# Fitting a nanobody to a DUF695 protein

How can a binder complement a surface where charged side chains lie among aromatic rings and prolines? Covering nonpolar groups is generally favorable, but a charge stripped of water needs a partner. This site on a DUF695 domain-containing protein from Microvirga poses both problems to a nanobody. Every structure and binding verdict here comes from a computed prediction, not a measurement.

Target sequence: MNWLSRIIGKQPASGGNYILPQQALFIRLDSHSLPAAIYEEYTLSGLESQLEVALGALGEIDGHARGAEDTIIYLYGRDAEAMYRAVERILKTHPLAQDASVTIRKGPPGTARYEIYTLN

Starting nanobody: EVQLVESGGGVVQPGGSLRLSCAASGFKISDNYMYWYRQAAGIERELIASILRSGKTYYVDSVKGRFTISRDNSENTMYLQMNSLRAEDTGLYYCATELVRTLYIQDVWGQGTLVTVSS

This is the structural model for those sequences.
């Protein structure tokens, strides 16, 4: 608890890397059941670029993992709710994010509760 | 089948060094956010270091500059190099990750390796 307070309280400025990003936003995309034209016209890198712009200094994208049925994009930062609000419109309107869900972790891994939302 | 196993703990004098290992099986460490916790007697576990999927690393102030987290993806093993050890670094050290599954998050912990810093 004390180290989290020191980390958060010391770094109001933009510019980046706090000692430990405590919160996370995981974006789960359907990677195979959308119409084929969507996968032909839109790319993960394109979506990630839009997300990165929307995030700004709120967080960073730590790549993605492709599975058989889904693709997970990993976002880390100080405030997962703020990250979600920043990217919410993109996720609700981007063709690759149809039927996507998000998982929000509002604290350090292993000790925090996870909140899962389906986007429609 | 998912497992993390720590090793490399021991007894060391103040100012000494140890290198901890965390061998993973059942998943790739390169696909996951990996982290180290430590637990001193009578205290809750504290997160001390992490390595992102990109390889970017983070530390709490009390270990920054003294500890270095790293990984060898070909060996599926994460490491914690601990230098300039102090008595307050004594404790049980755990590696851990969170695996993002379709319907839930699976937290994976090792059993811990003991580090004792004493003169």
């Amino acid at each position: 608890m004390n180290w989290l307070s020191r980390i958060i309280g010391k770094q109001p400025a933009s510019g980046g890397n706090y000692i430990l990003p405590q919160q996370a936003l995981f974006i789960r995309l359907d990677s195979h059941s959308l119409p084929a034209a969507i996968y032909e016209e839109y790319t993960l890198s394109g979506l990630e670029s839009q997300l990165e712009v929307a995030l700004g200094a709120l967080g960073e994208i730590d790549g993605h993992a492709r599975g058989a049925e889904d693709t997970i994009i990993y976002l880390y930062g100080r405030d997962a709710e703020a990250m979600y609000r920043a990217v919410e419109r993109i996720l609700k309107t981007h063709p690759l994010a149809q039927d996507a869900s998000v998982t929000i972790r509002k604290g350090p891994p292993g000790t925090a509760r996870y909140e899962i939302y389906t986007l429609n | 089948e998912v497992q993390l196993v720590e090793s490399g703990g021991g007894v060391v004098q103040p100012g000494g060094s140890l290198r901890l290992s965390c061998a993973a099986s059942g998943f790739k460490i390169s696909d996951n956010y990996m982290y180290w916790y430590r637990q001193a007697a009578g205290i809750e576990r504290e997160l001390i270091a992490s390595i992102l999927r990109s390889g970017k690393t983070y530390y709490v102030d009390s270990v920054k500059g003294r500890f270095t987290i790293s990984r060898d993806n070909s060996e599926n093993t994460m490491y914690l190099q601990m230098n300039s050890l102090r008595a307050e670094d004594t404790g049980l050290y755990y590696c851990a990750t969170e695996l993002v599954r379709t319907l839930y998050i699976q937290d994976v912990w090792g059993q811990g390796t003991l580090v004792t810093v004493s003169s």

Numbering is sequential along each chain, not by an antibody scheme. Each trial makes replacements in the best binder so far, called the reference.

## Trial 1: S54N and E98V

In the binder's CDR2 loop, S54 hydrogen-bonds to target D62. In CDR3, E98 forms a salt bridge with target R105, hydrogen-bonds to Y114 and touches F26. Once S54N and E98V are introduced, the binder is predicted to hold the target far more loosely.

The variant cannot be placed reliably on the target, so contacts cannot explain the loss. The starting design remains the reference.

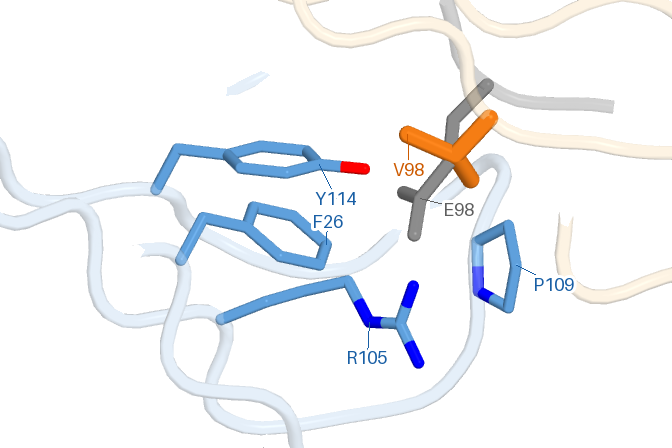
The E98V replacement, with the old side chain gray, the new one orange, and target F26, R105, P109 and Y114 blue. Throughout, dashed lines are the polar contacts of just the one model drawn; the text goes by what most predictions agree on, which may be fewer bonds.

## Trial 2: Y59D and R101K

CDR2's Y59 grazes target I19 and L20, while the backbone of CDR3's R101 hydrogen-bonds to target R28. If you make Y59D and R101K, predicted binding stays put.

D59 remains peripheral, K101 has no steady contact, and binder T102 trades its bond to target R28 for one to D70. Neither original side chain seems essential. The reference stands.

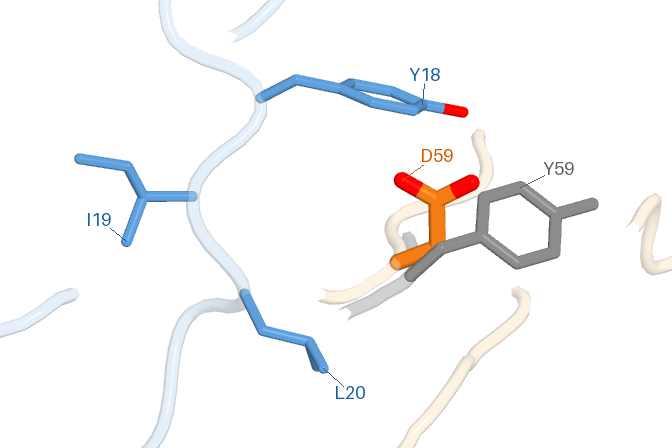
Y59D beside target Y18, I19 and L20.

## Trial 3: S50N and K56R

In CDR2, S50 brushes target L20 and K56 forms a salt bridge with target E60. For this binder, S50N with K56R is predicted to be binding-neutral.

N50 only skims target L20 and P21, and R56 keeps the salt bridge, so either positive side chain appears to serve. Neither replacement is kept.

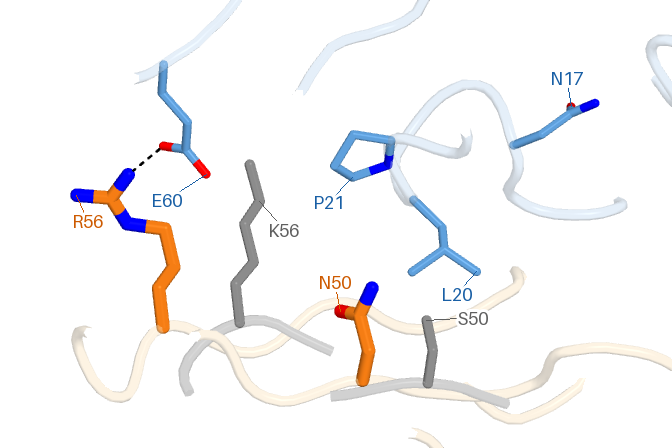
K56R and S50N with target N17, L20, P21 and E60.

## Trial 4: Y33A and S54H

CDR1's Y33 rests against target Y76, and CDR2's S54 hydrogen-bonds to target D62 through backbone and side chain. Applied to the reference, Y33A with S54H favors predicted binding, and both carry forward.

H54 preserves those bonds and also lies against target D62, while A33 scarcely reaches Y76. Histidine may add useful contact area, or alanine may relieve crowding; their contributions cannot be separated.

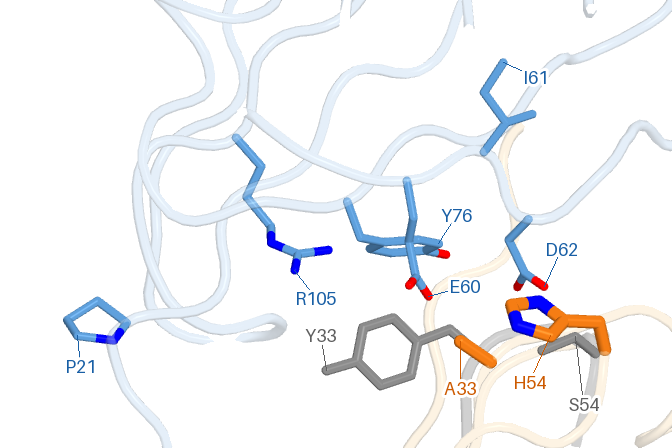
S54H and Y33A amid target residues including E60, D62 and Y76.

## Trial 5: L103K and D107E

In CDR3, L103 grazes target I116, while D107 touches target G110 and hydrogen-bonds to Y114. With L103K and D107E in place, the binder is predicted to bind more tightly and becomes the reference.

K103 stays marginal. E107 keeps the bond to target Y114, contacts P109 and hydrogen-bonds to the G110 backbone. Binder Y35 also gains a bond to target R105. Glutamate's extra methylene plausibly gives better reach to this target loop, although K103 may contribute.

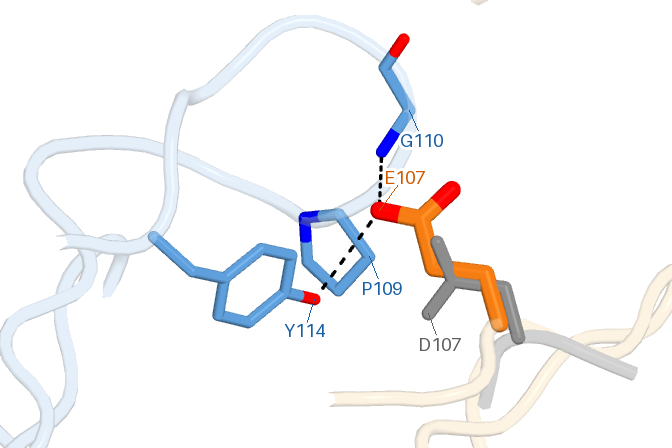
D107E beside target P109, G110 and Y114.

## Trial 6: Y58K and V100A

CDR2's Y58 lies across target I19, L20 and P21 and hydrogen-bonds to E60. CDR3's V100 meets target F26 and I72. If you make Y58K and V100A, predicted binding drops sharply, so both are discarded.

K58 forms a salt bridge with target E60 but lacks the ring's other contacts, and A100 retains only target I72. The binder shifts, losing the contact of its A33 with target Y76 and the bond from its Y35 to target R105. A new charge pair apparently cannot make up for the lost nonpolar contact.

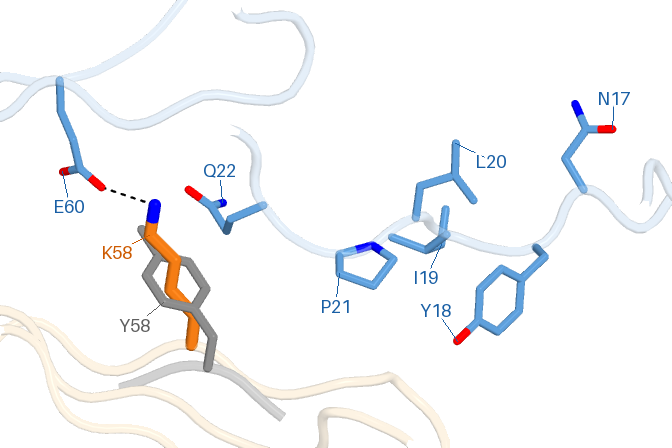
Y58K with target residues N17 through Q22 and E60.

## Trial 7: K56D and E98V

Binder K56 and E98 form salt bridges with target E60 and R105, respectively. For this binder, K56D with E98V hinders predicted binding, and the reference is unchanged.

D56 puts a negative charge near target E60. V98 touches target F26 and P109 but cannot bond to R105 or Y114. Repulsion at position 56 is a plausible cause, though the pair does not isolate it.

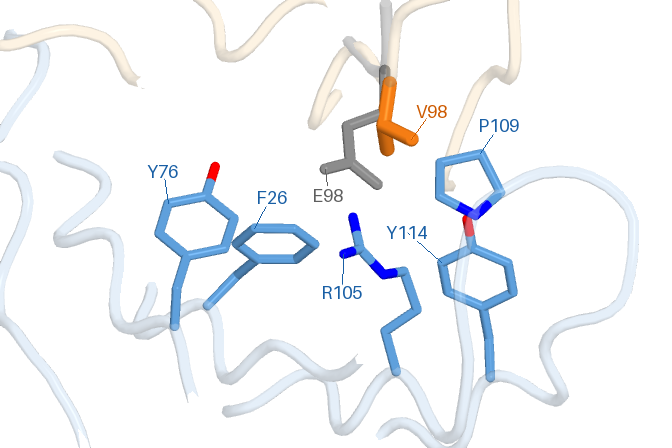
E98V among target F26, Y76, R105, P109 and Y114.

## Trial 8: Y59W and T102Y

Binder Y59 brushes target Y18 and L20, and the backbone of CDR3's T102 hydrogen-bonds to target R28. Applied to the reference, Y59W with T102Y is binding-neutral in the prediction.

W59 remains at the fringe, and Y102 loses the backbone bond, only skimming target R28 and D70. The larger rings seem to find little to cover, and neither is kept.

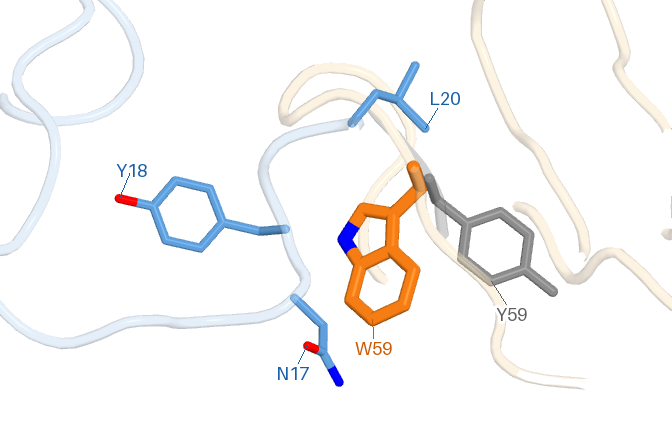
Y59W near target N17, Y18 and L20.

## Trial 9: L52M and R53K

CDR2's L52 sits against target D62 and Y76. Its neighbor R53 hydrogen-bonds to the backbone of target D62 and H64 and touches Y74. Once L52M and R53K are introduced, the binder is predicted to bind more loosely. The reference stays.

M52 keeps leucine's partners, but the K53 side chain misses the target D62 backbone, and binder A33, Y35 and L47 lose contacts. Arginine's broad guanidinium group may span backbone carbonyls better than lysine's amine, though methionine could share the blame.

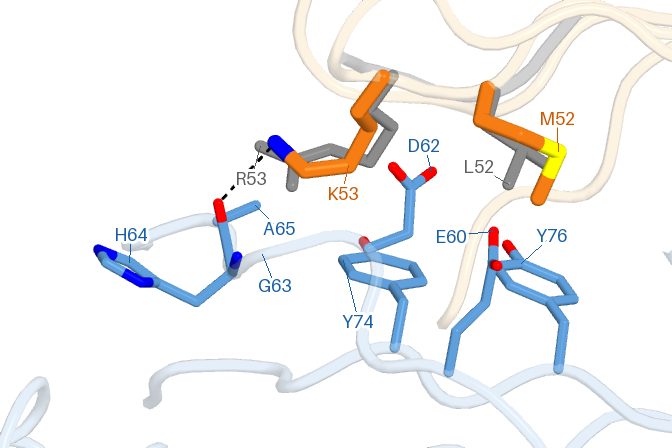
R53K and L52M with target residues including D62, H64, Y74 and Y76.

## Trial 10: S50F and Y59V

In CDR2, S50 has only glancing contact with target L20, as does Y59 with target Y18 and L20. If you make S50F and Y59V, predicted binding goes up, and this variant becomes the reference.

F50 settles against target L20, P21 and Q22, while binder framework residue L47 exchanges target L20 for Q22. V59 remains peripheral. The likelier contributor is therefore the phenyl ring, which covers loop surface that serine hardly reaches.

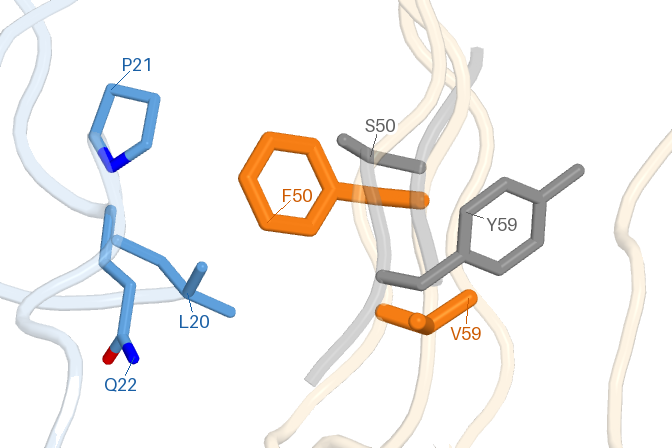
S50F and Y59V beside target L20, P21 and Q22.

## Trial 11: Y58L and I105P

Binder Y58 now touches target P21 and hydrogen-bonds to E60, while CDR3's I105 contacts target F26, T103 and Y114. For this binder, Y58L with I105P is predicted to hinder binding, and neither is retained.

L58 keeps target P21 but loses the hydrogen bond. P105 keeps isoleucine's partners, and binder K56 and K103 even gain contacts. The missing tyrosine ring or proline's backbone constraint could be responsible; the contacts do not settle it.

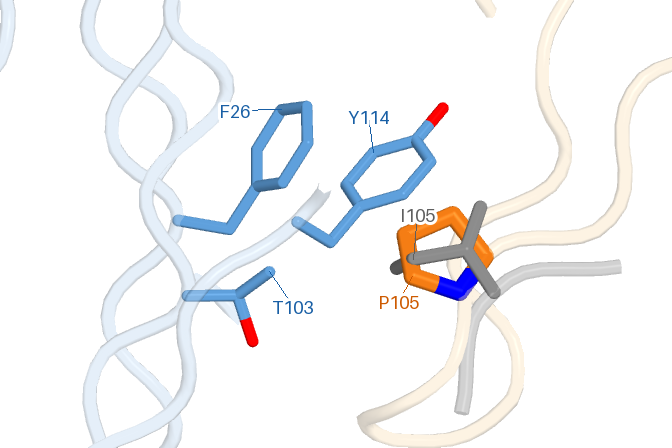
I105P with target F26, T103 and Y114.

## Trial 12: V100Y and T102E

In CDR3, V100 nestles against target F26, I72 and Y74, and the T102 backbone bonds to target R28. Applied to the reference, V100Y with T102E leaves predicted binding about level.

Y100 contacts target F26, R28 and I72, while E102 only brushes R28 and D70. Position 100 seems to accept a larger side chain that still covers the nonpolar patch. The reference stands.

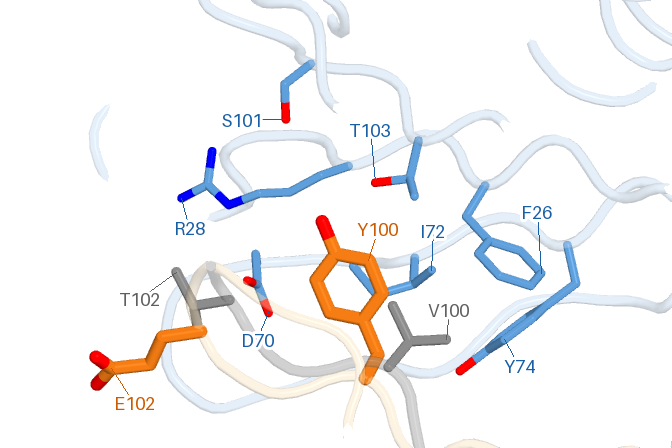
V100Y and T102E among target residues including F26, R28, D70 and I72.

## Trial 13: A33V and E107D

Binder A33 now rests against target Y76. Binder E107 touches target P109 and hydrogen-bonds to Y114 and the G110 backbone. With A33V and E107D in place, the binder is predicted to bind far more loosely, so both are dropped.

V33 still meets target Y76. D107 keeps target Y114 but loses P109 and G110. This echoes trial 5 and supports a role for glutamate's reach, although valine's branching may also cost something.

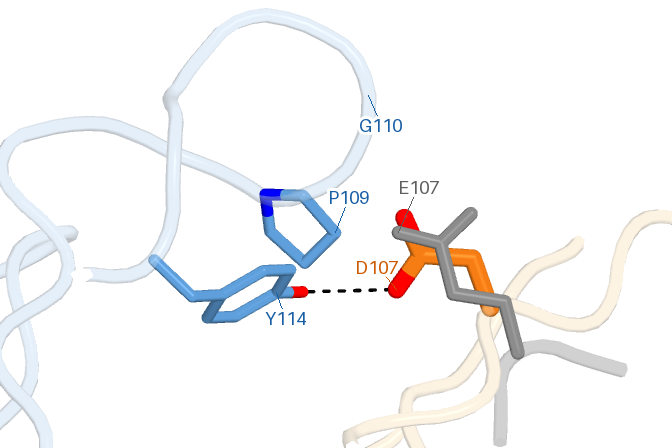
E107D beside target P109, G110 and Y114.

## Trial 14: F50H and R53E

Binder F50 covers target L20, P21 and Q22, while binder R53 bonds to the backbone of target D62 and H64. If you make F50H and R53E, predicted binding falls steeply. The reference is retained.

The binder shifts, and H50 keeps only target L20. E53 gains a hydrogen bond to target Y76 but loses arginine's side-chain bonds and brings negative charge near D62. Repulsion and reduced loop coverage may both contribute.

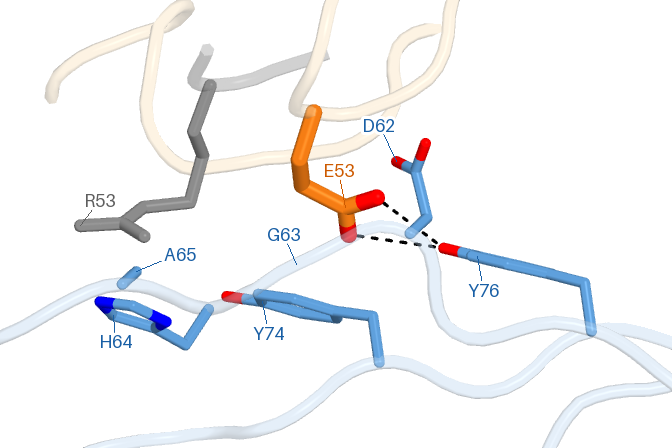
R53E with target D62 through A65, Y74 and Y76.

## Trial 15: H54K and Y58N

In CDR2, H54 touches and hydrogen-bonds to target D62, and Y58 engages target P21 and E60. For this binder, H54K with Y58N greatly hinders predicted binding, and neither carries forward.

K54 keeps the backbone bond to target D62 but, despite its charge, makes no side-chain bond. N58 loses both of tyrosine's partners and merely grazes target I19. Every replacement of Y58 so far accompanies a loss, suggesting that its ring matters.

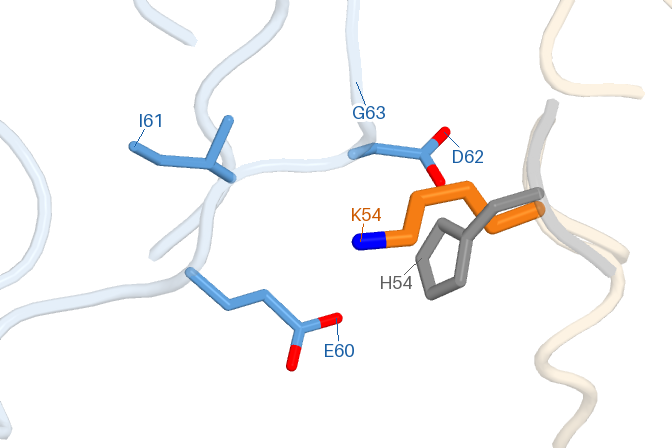
H54K beside target E60, I61, D62 and G63.

## Trial 16: E98V and I105V

In CDR3, E98 engages target F26, R105 and Y114, and I105 contacts target F26, T103 and Y114. Applied to the reference, E98V with I105V is predicted to be binding-neutral, and the reference stays.

V98 touches only target P109, and V105 only target Y114. The contacts do not explain why so much can go without penalty. The salt bridge appears dispensable here, which cautions against blaming E98V alone for trials 1 and 7.

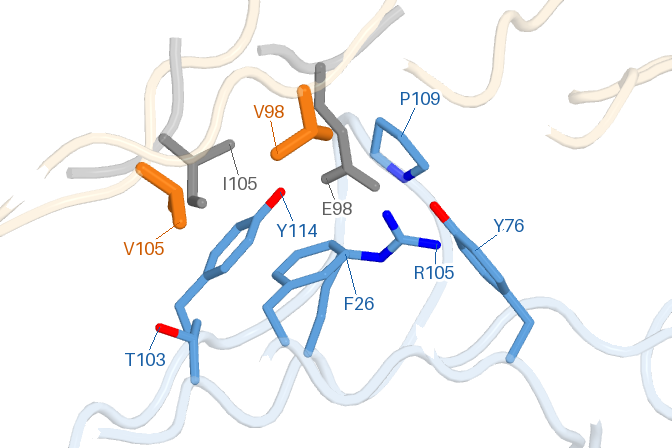
E98V and I105V among target F26, Y76, T103, R105, P109 and Y114.

## Trial 17: H54N and T102P

Binder H54 hydrogen-bonds to target D62, and the backbone of binder T102 to target R28. Once H54N and T102P are introduced, the binder is expected to bind about as before. Neither is kept.

Both new residues preserve those bonds, which probably explains the tolerance, although binder Y58 loses its bond to target E60. Asparagine thus seems acceptable at position 54 here, leaving trial 1 unexplained.

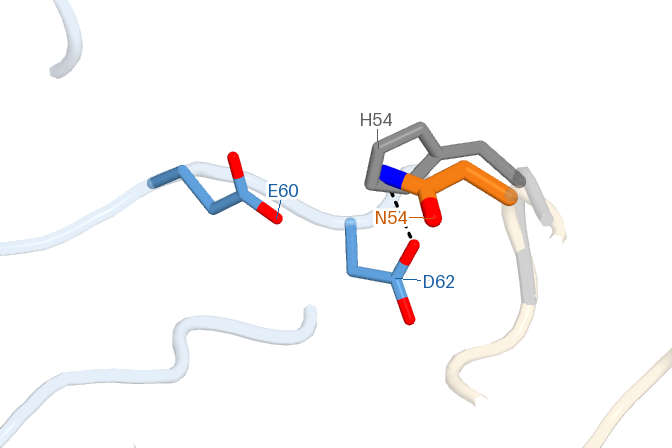
H54N beside target E60 and D62.

## Trial 18: L52R and T102P

Binder L52 lies against target E60, D62 and Y76, while binder T102 makes its backbone bond to target R28. If you make L52R and T102P, predicted binding stays put, as does the reference.

R52 keeps target Y76 and hydrogen-bonds to the P21 backbone, while P102 only skims target R28 and D70. Binder A33 loses target Y76, and binder Y58 again loses its bond to target E60. Gains and losses may roughly cancel.

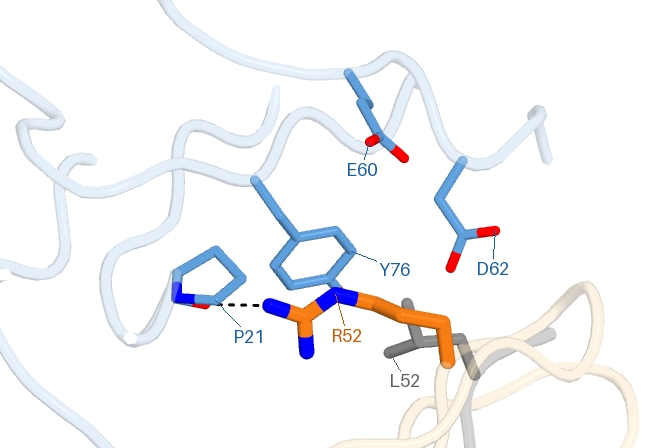
L52R with target P21, E60, D62 and Y76.

## The resulting design

The best design is the reference from trial 10, carrying Y33A, S50F, S54H, Y59V, L103K and D107E. It is predicted to bind far better than the start, with a confidently modelled interface.

Final sequence: EVQLVESGGGVVQPGGSLRLSCAASGFKISDNAMYWYRQAAGIERELIAFILRHGKTYVVDSVKGRFTISRDNSENTMYLQMNSLRAEDTGLYYCATELVRTKYIQEVWGQGTLVTVSS

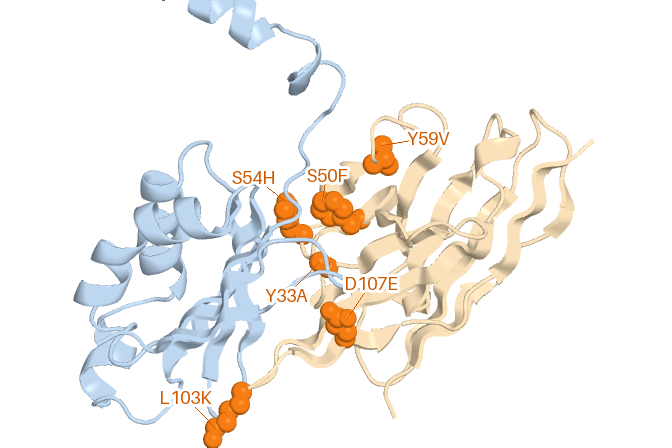
The final complex, with the target pale blue, the binder pale orange and side chains that differ from the start as orange spheres.

## What this target wants

Because the replacements come in pairs, preferences at individual positions are inferences. Against the target's L20 to Q22 loop, the predictions favor aromatic rings: phenylalanine at binder position 50 and tyrosine at 58, whose hydrogen bond seems less important than its ring. Along the acidic strand bearing target E60 and D62, they favor arginine at binder position 53, a hydrogen-bonding histidine or asparagine at 54, and lysine or arginine at 56.

Elsewhere, they favor glutamate at binder position 107 to reach target G110 and Y114, a small alanine at 33 beside target Y76, and enough bulk at 100 to cover target F26 and I72. Binder positions 59 and 102 tolerate varied chemistry, and the salt bridge from 98 appears optional in the final design.

The changes to avoid, according to these predictions, are negative charge at binder positions 53 or 56, a shorter side chain at 107, and removal of the ring at 58.